Interviewer: The target is the copper chaperone PCu(A)C from Balneolaceae.

Target sequence: MKYLYLLSFALLFAISCIGETEKNEPEITGDGVQIEGAWARPASEGRMSAAYFLISNFELESDTLVSVESDVAQLVEIHESYEREEGMMGMREVPQVEIPSQSTIRFQQGGLHIMLIQVTRTLADGDTFELTLNFSNSESQTIEVPVRL

Starting minibinder sequence: QRFFRDDPGYGGYSVESMAEMMEERLRRLKRQGEPRAELEEFIAIYLRSLVLNAREEGGELTEEEYQRVRRRFERVL

Structure prediction before any mutation:
């Protein structure tokens, strides 16, 4: 009689442990298309500047950055820097950028960047402005971009 | 000379290399049906930006350089 009761208690104890492990289920912290680490270079009014960031696609389908908009510059273009001869750099326009499923595309100095042509106001260290990123498969996103040295 | 000094992403650019990229974009826009008036507006913005950036880097576009770049862009029209 005593040992039958103990067996029932052990069964209930095991069920309680299973319930606690449910709360430790890993959460998906990355959903959709996310933009992180945005920043831009300072520039005097009328000059060129550039913005940089990371784009991560956590979806199962590929996406594409098809355009970028801002009132911070007369023209906003997607460019890519590349190394030429003898330490010279070239630059090309990139009409759109694919962001494959489960990948991160880096916009960085010396590579992909958002070119700001003829900025409409001086951008000083500590200022911010907005970029709107338009995607083929997901909603447009407007991000705040800090200007830093 | 150098267009964007002291920037690893922009260091070592010449006015010529920037103009080459800008011309390629103008040609793509034209092939996509961009109206002539819009291409002319892009050209004006590009030229102004090249002039202003050259001045900030401690140089200036010579008249010969400016006219060469302007003609390069206008040939797209």
């Amino acid at each position: 009689m005593k040992y039958l009761y103990l067996l029932s208690f052990a069964l209930l104890f095991a069920i309680s442990c299973i319930g606690e492990t449910e709360k430790n289920e890993p959460e998906i912290t990355g959903d959709g298309v996310q933009i992180e680490g945005a920043w831009a270079r300072p520039a005097s009014e009328g000059r060129m500047s550039a913005a940089y960031f990371l784009i991560s696609n956590f979806e199962l389908e590929s996406d594409t950055l098809v355009s970028v908009e801002s009132d911070v510059a007369q023209l906003v273009e997607i460019h890519e820097s590349y190394e030429r001869e003898e330490g010279m750099m070239g630059m090309r326009e990139v009409p759109q950028v694919e962001i494959p499923s489960q990948s991160t595309i880096r916009f960085q100095q010396g590579g992909l960047h958002i070119m700001l042509i003829q900025v409409t106001r001086t951008l000083a260290d500590g200022d911010t402005f907005e970029l709107t990123l338009n995607f083929s498969n997901s909603e447009s996103q407007t991000i705040e971009v800090p200007v830093r040295l | 000379q150098r267009f964007f000094r002291d920037d690893p992403g922009y260091g070592g650019y010449s006015v010529e290399s920037m103009a080459e990229m800008m011309e390629e974009r103008l040609r793509r826009l034209k092939r996509q049906g961009e109206p002539r008036a819009e291409l002319e507006e892009f050209i004006a913005i590009y030229l102004r930006s090249l002039v202003l950036n050259a001045r900030e880097e401690g140089g200036e576009l010579t008249e010969e350089e400016y006219q060469r770049v302007r003609r390069r862009f206008e040939r797209v029209l």

Designer: All structures and effects on binding here are computed estimates, untested by experiment.

Interviewer: Is the binder's p.Asp7Gln variant predicted to be worse at binding than the starting design?

Designer: No, they're comparable. In the binder's N-terminal loop, Asp7 forms a salt bridge with target Arg41 and a hydrogen bond to Gln109. Neutral glutamine instead lies against target Met48 and bonds to its backbone, while some other contacts with Met48 and Met115 disappear. Gains and losses may cancel. The starting design remains our baseline.

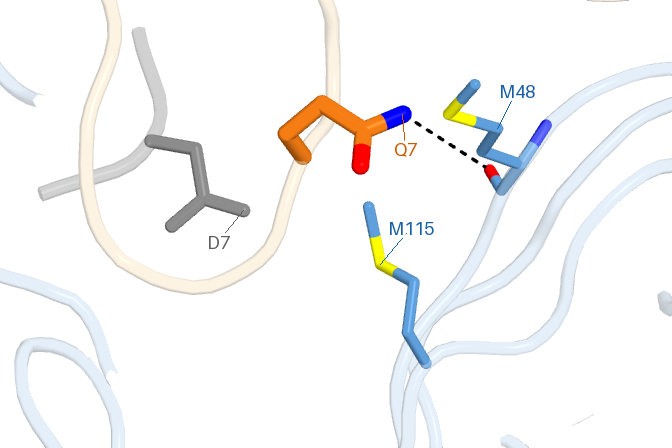
The p.Asp7Gln swap near target Met48 and Met115, with the old binder overlaid on the new pose, the old side chain gray, the new orange and target residues blue. These views use one predicted model apiece and draw its polar contacts as dashes; the discussion ignores those that don't recur across predictions.

Interviewer: Consider p.Tyr46His with p.Asn53Gln, in the binder's second helix. Do they raise, lower or preserve binding?

Designer: They lower predicted binding. Tyr46 rests against target Leu75 and Ile117 and hydrogen-bonds to Glu77, while binder Asn53 bonds to the backbone of target Met48. A smaller ring and a longer amide could disturb that fit, but the variant has no reliable pose, and neither swap can be singled out.

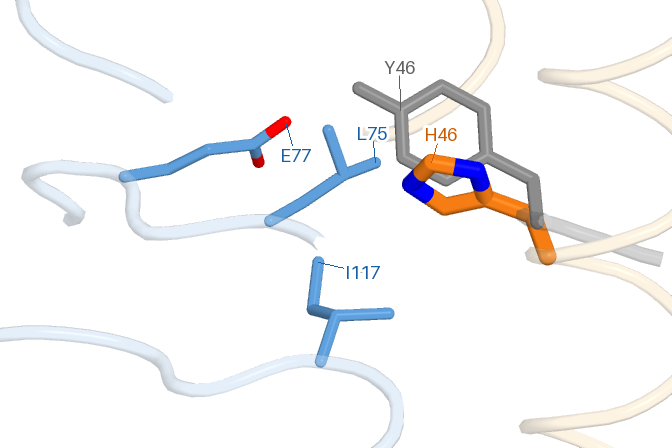
The p.Tyr46His swap, with target Leu75, Glu77 and Ile117.

Interviewer: True or false: the design with p.Met21Arg and p.Arg25Asn, in the first helix, binds less tightly than the baseline.

Designer: True, it is predicted to bind far less tightly. Met21 nestles against target His79, Met91 and Arg92, and binder Arg25 forms salt bridges with target Glu77 and Glu93. The new pose is uncertain, but placing a positive charge near Arg92 while removing the partner of those glutamates is plausibly costly.

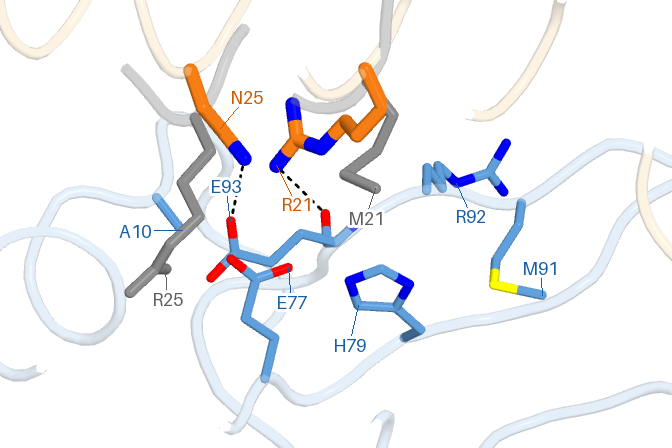
The p.Met21Arg and p.Arg25Asn swaps, with target residues including Glu77, His79, Met91, Arg92 and Glu93.

Interviewer: Is the p.Gly12Ile variant worse at binding than the baseline?

Designer: No, it's predicted to be better. This loop glycine only grazes target Met88 and Met89. Isoleucine settles against Met88, and its backbone hydrogen-bonds to that of Met89. A branched hydrocarbon suits methionine's greasy side chain and may also steady the loop. The swap joins the baseline.

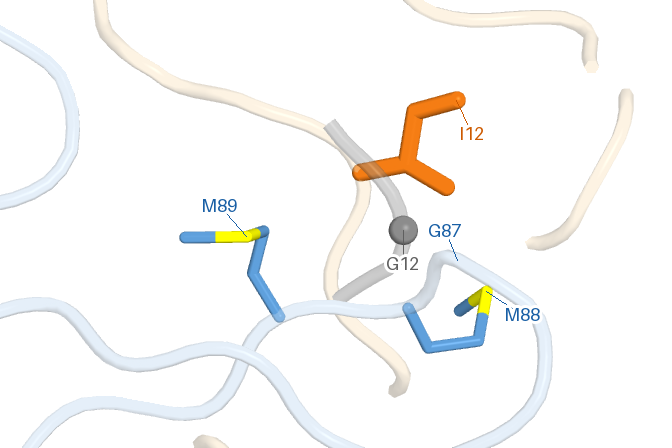
The p.Gly12Ile swap, with target Gly87, Met88 and Met89.

Interviewer: Consider p.Leu52Ala in the second helix. Does it raise, lower or preserve binding?

Designer: It raises predicted binding and is kept. Leucine leans on target Gly46, whereas alanine hardly reaches Gly46 or Arg47, and binder Arg48 stops packing against target Gln118. These contacts don't explain the gain, though a smaller side chain might ease crowding beside the target loop.

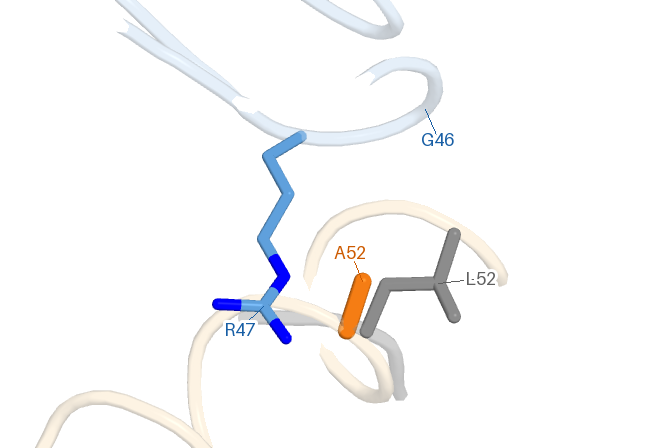
The p.Leu52Ala swap, with target Gly46 and Arg47.

Interviewer: True or false: adding p.Pro8Ala in the loop and p.Arg48Asn in the second helix weakens binding.

Designer: True, modelled binding is weaker, so both are dropped. Pro8 has no consistent partner here, and alanine reaches target Met115. But the shorter asparagine loses Arg48's hydrogen bond to target Gln118, the pose shifts, and binder Tyr10 leaves target Gly110. Either swap, or their combination, could be responsible.

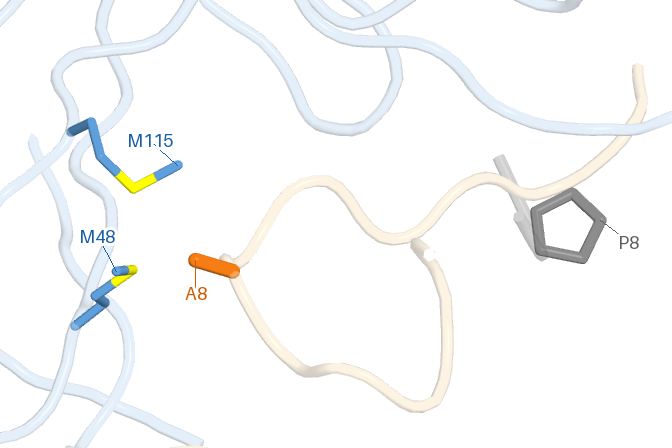
The p.Pro8Ala swap near target Met48 and Met115, with the old binder overlaid on the new pose.

Interviewer: Is the p.Leu50Ile variant worse at binding than the baseline?

Designer: No, the predictions are comparable. Neither side chain at this second-helix position keeps in contact with the target, although binder Phe3 gains a contact with target Met88. Exchanging similar hydrophobic residues off the interface seems to matter little, and leucine stays.

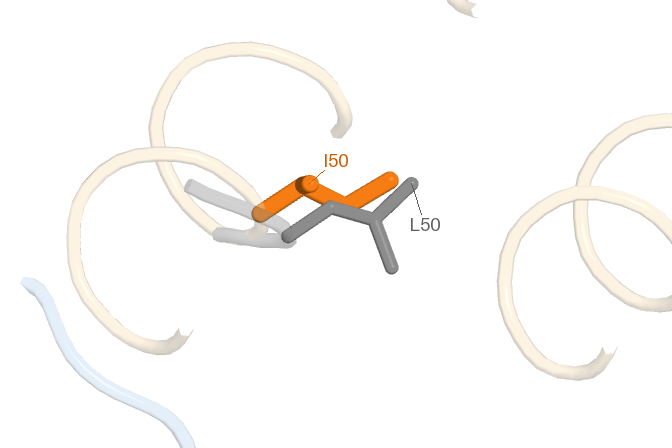
The p.Leu50Ile swap, with no target residue near enough to draw.

Interviewer: Consider p.Gln1Met with p.Phe4Trp, near the binder's N-terminus. Do they raise, lower or preserve binding?

Designer: They preserve predicted binding. Position 1 has no lasting target contact either way. Phe4 has none in this baseline, while the larger tryptophan reaches target Met48, and binder Glu57 gains a salt bridge to target Arg47. The added contacts bring no clear benefit, so the baseline stands.

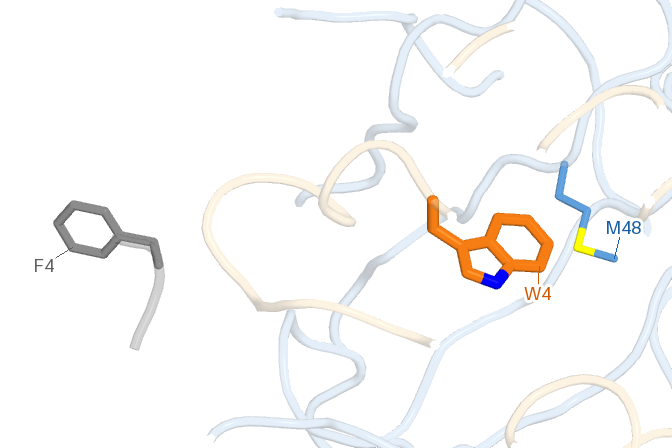
The p.Phe4Trp swap near target Met48, with the old binder overlaid on the new pose.

Interviewer: True or false: the design with p.Asp6Ser and p.Phe42Ile binds less tightly than the baseline.

Designer: False; it is expected to bind more tightly, and both swaps carry forward. Neither residue at loop position 6 steadily engages the target. In the second helix, isoleucine meets target Leu75, as phenylalanine does. Binder Phe3 picks up target Met88, while binder Tyr10 loses target Gly110. Isoleucine may fit the leucine more neatly, or shedding a charge may help, but the contacts don't settle it.

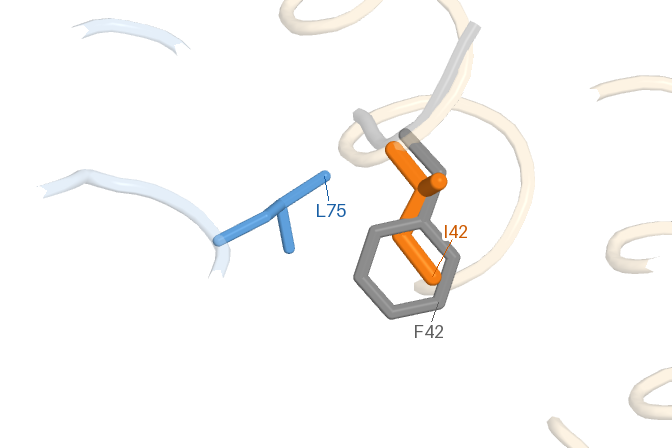
The p.Phe42Ile swap, with target Leu75.

Interviewer: Is the p.Pro8Met variant worse at binding than this baseline?

Designer: No, computed binding is comparable. Pro8 now sits against target Met48, Ser49, Ala50 and Met115, with a backbone hydrogen bond to Tyr52. Methionine contacts target Ala50, Met91 and Met115, keeps that bond and adds one to Gln109. Its loop neighbours gain contacts too. This largely nonpolar patch seems to accept either residue, and proline stays.

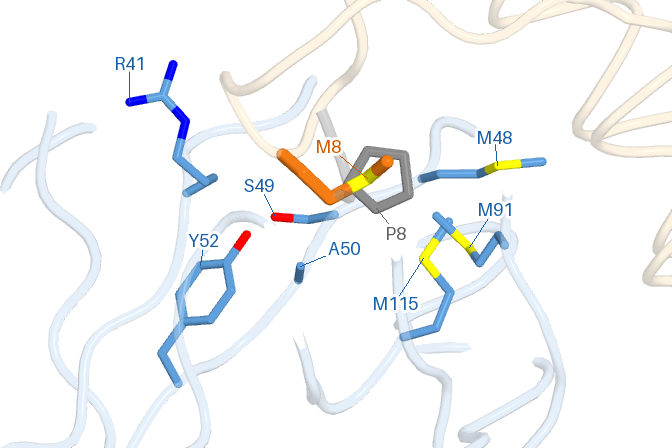
The p.Pro8Met swap, with target Arg41, Met48, Ser49, Ala50, Tyr52, Met91 and Met115.

Interviewer: Consider p.Glu56Leu in the second helix. Does it raise, lower or preserve binding?

Designer: It preserves it in the model. Glutamate lies along target Arg47 and forms a salt bridge with it, while leucine keeps only the packing. The charge pair may be worth little, as is common when water competes for both partners. The baseline keeps glutamate.

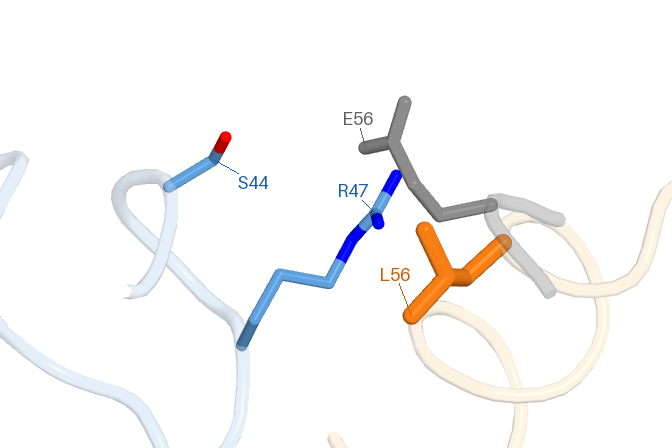
The p.Glu56Leu swap, with target Ser44 and Arg47.

Interviewer: True or false: the design with p.Asp7Pro and p.Asn53Trp binds less tightly than the baseline.

Designer: False; predicted binding is tighter, and this becomes the baseline. Proline trades the loop's salt bridge to target Arg41 for contact with Met48. On the second helix, tryptophan stays against that methionine but loses asparagine's bond to its backbone. Binder Pro8 also gains target Met91 and His113, and binder Tyr10 gains target Met89. More nonpolar cover around Met48 may outweigh the lost polar bonds, though the credit belongs to the pair.

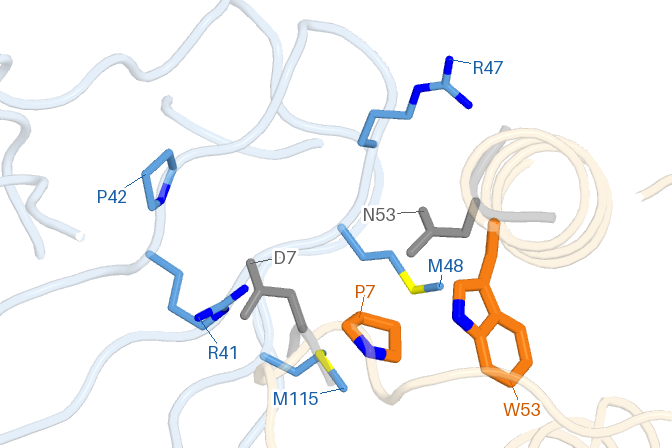
The p.Asp7Pro and p.Asn53Trp swaps, with target Arg41, Pro42, Arg47, Met48 and Met115.

Interviewer: Is the design with p.Arg28His and p.Arg48Tyr worse at binding than the baseline?

Designer: Yes, it's predicted to be worse, and neither is kept. On the first helix, Arg28 forms a salt bridge with target Glu93 and touches Pro95. Histidine, shorter and mostly neutral, scarcely reaches Glu93. On the second helix, tyrosine adds packing against target Gly46 and Gln118, and new polar contacts appear elsewhere. The lost arginine contacts may outweigh those gains, but the swaps aren't separated.

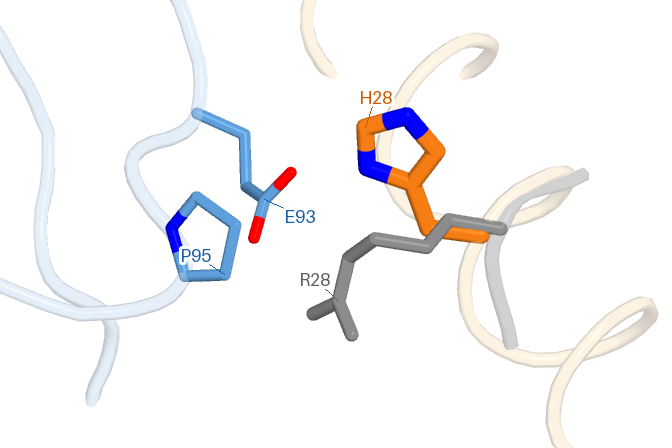
The p.Arg28His swap, with target Glu93 and Pro95.

Interviewer: Consider p.Pro8Ala on its own. Does it raise, lower or preserve binding?

Designer: It raises predicted binding and enters the baseline. Alanine keeps the backbone bond to target Tyr52 and the contact with His113, giving up proline's other contacts. Binder Pro7 gains a backbone bond to target Arg41 and contact with Met115, and binder Tyr13 bonds to the backbone of target Gly90. Meanwhile binder Ile12 loses its bond to target Met89, and binder Tyr46 leaves target Ile117.

A more flexible residue may let the loop settle better. The earlier design containing this swap has a different baseline as well as p.Arg48Asn, so either difference could explain the contrast.

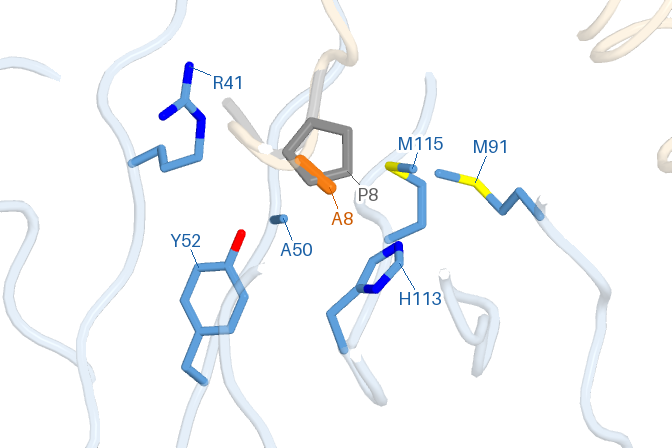
The p.Pro8Ala swap, with target Arg41, Ala50, Tyr52, Met91, His113 and Met115.

Interviewer: True or false: the design with p.Ser6Tyr and p.Tyr46Lys binds less tightly than the baseline.

Designer: True, far less tightly by prediction, so both are dropped. Lysine still touches target Leu75 and replaces tyrosine's hydrogen bond to Glu77 with a salt bridge. The new loop tyrosine lies against target Met91 and Met115, where serine only skims Arg41 and Met91. However, binder Pro7 loses its hold on target Arg41 and Met115, and binder Ala8 loses target His113. Loop crowding, loss of the ring at position 46, or both could be the cause.

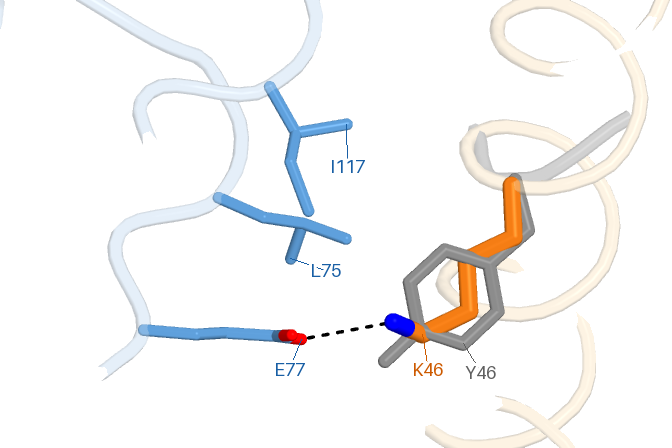
The p.Tyr46Lys swap, with target Leu75, Glu77 and Ile117.

Interviewer: Is the p.Ile45Asn variant worse at binding than the baseline?

Designer: No, they're comparable in the model. From the second helix, both residues contact target Gln74, Leu75 and Gln118, and with asparagine, binder Tyr46 regains target Ile117. This partly polar patch apparently tolerates either chemistry. Isoleucine stays.

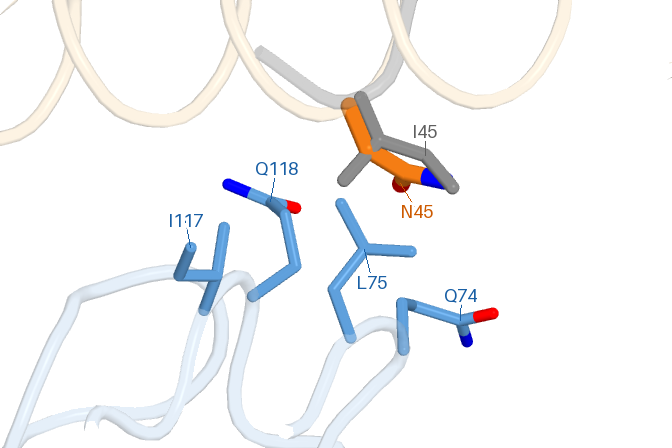
The p.Ile45Asn swap, with target Gln74, Leu75, Ile117 and Gln118.

Interviewer: Which design is best overall?

Designer: The one carrying p.Asp6Ser, p.Asp7Pro, p.Pro8Ala, p.Gly12Ile, p.Phe42Ile, p.Leu52Ala and p.Asn53Trp. It is predicted to bind far better than the start, with a confidently modelled interface.

Final sequence: QRFFRSPAGYGIYSVESMAEMMEERLRRLKRQGEPRAELEEIIAIYLRSLVAWAREEGGELTEEEYQRVRRRFERVL

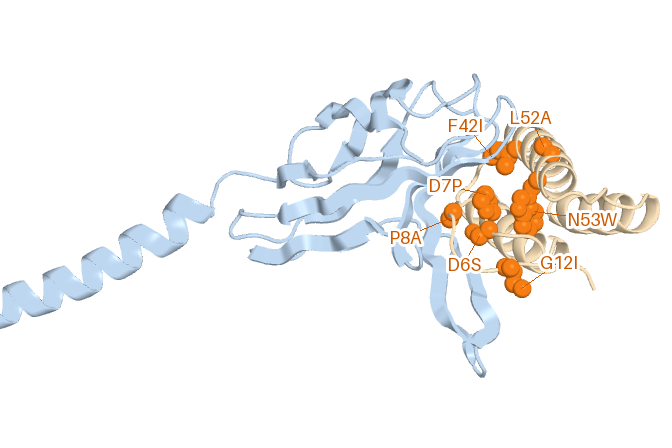
The whole final complex, with the target pale blue, the binder pale orange and side chains that differ from the start as orange spheres.

Interviewer: What does this target want from a binder?

Designer: The predictions favor nonpolar cover for the target's methionines. Binder Pro7 and Trp53 meet target Met48, while binder Tyr10, Tyr13, Met18 and Met21 cover the stretch around target Met89 and Met91. In the binder loop, they favor isoleucine over glycine at 12 and, in the final setting, a small alanine at 8, whose backbone bonds to target Tyr52.

They also favor keeping binder Arg25 and Arg28 opposite the acidic patch of target Glu77 and Glu93. Target Leu75 is served by a hydrophobic residue at binder position 42 and by Tyr46, which also hydrogen-bonds to the target's Glu77. Binder position 52 does better with alanine than leucine, while 45, 50 and 56 tolerate the swaps tried.

The changes to avoid are those that put charge at binder position 21, shorten the arginines at 25 and 28, or replace Tyr46. Each of those warnings is inferred from paired swaps, so the predicted cost of any one alone remains uncertain.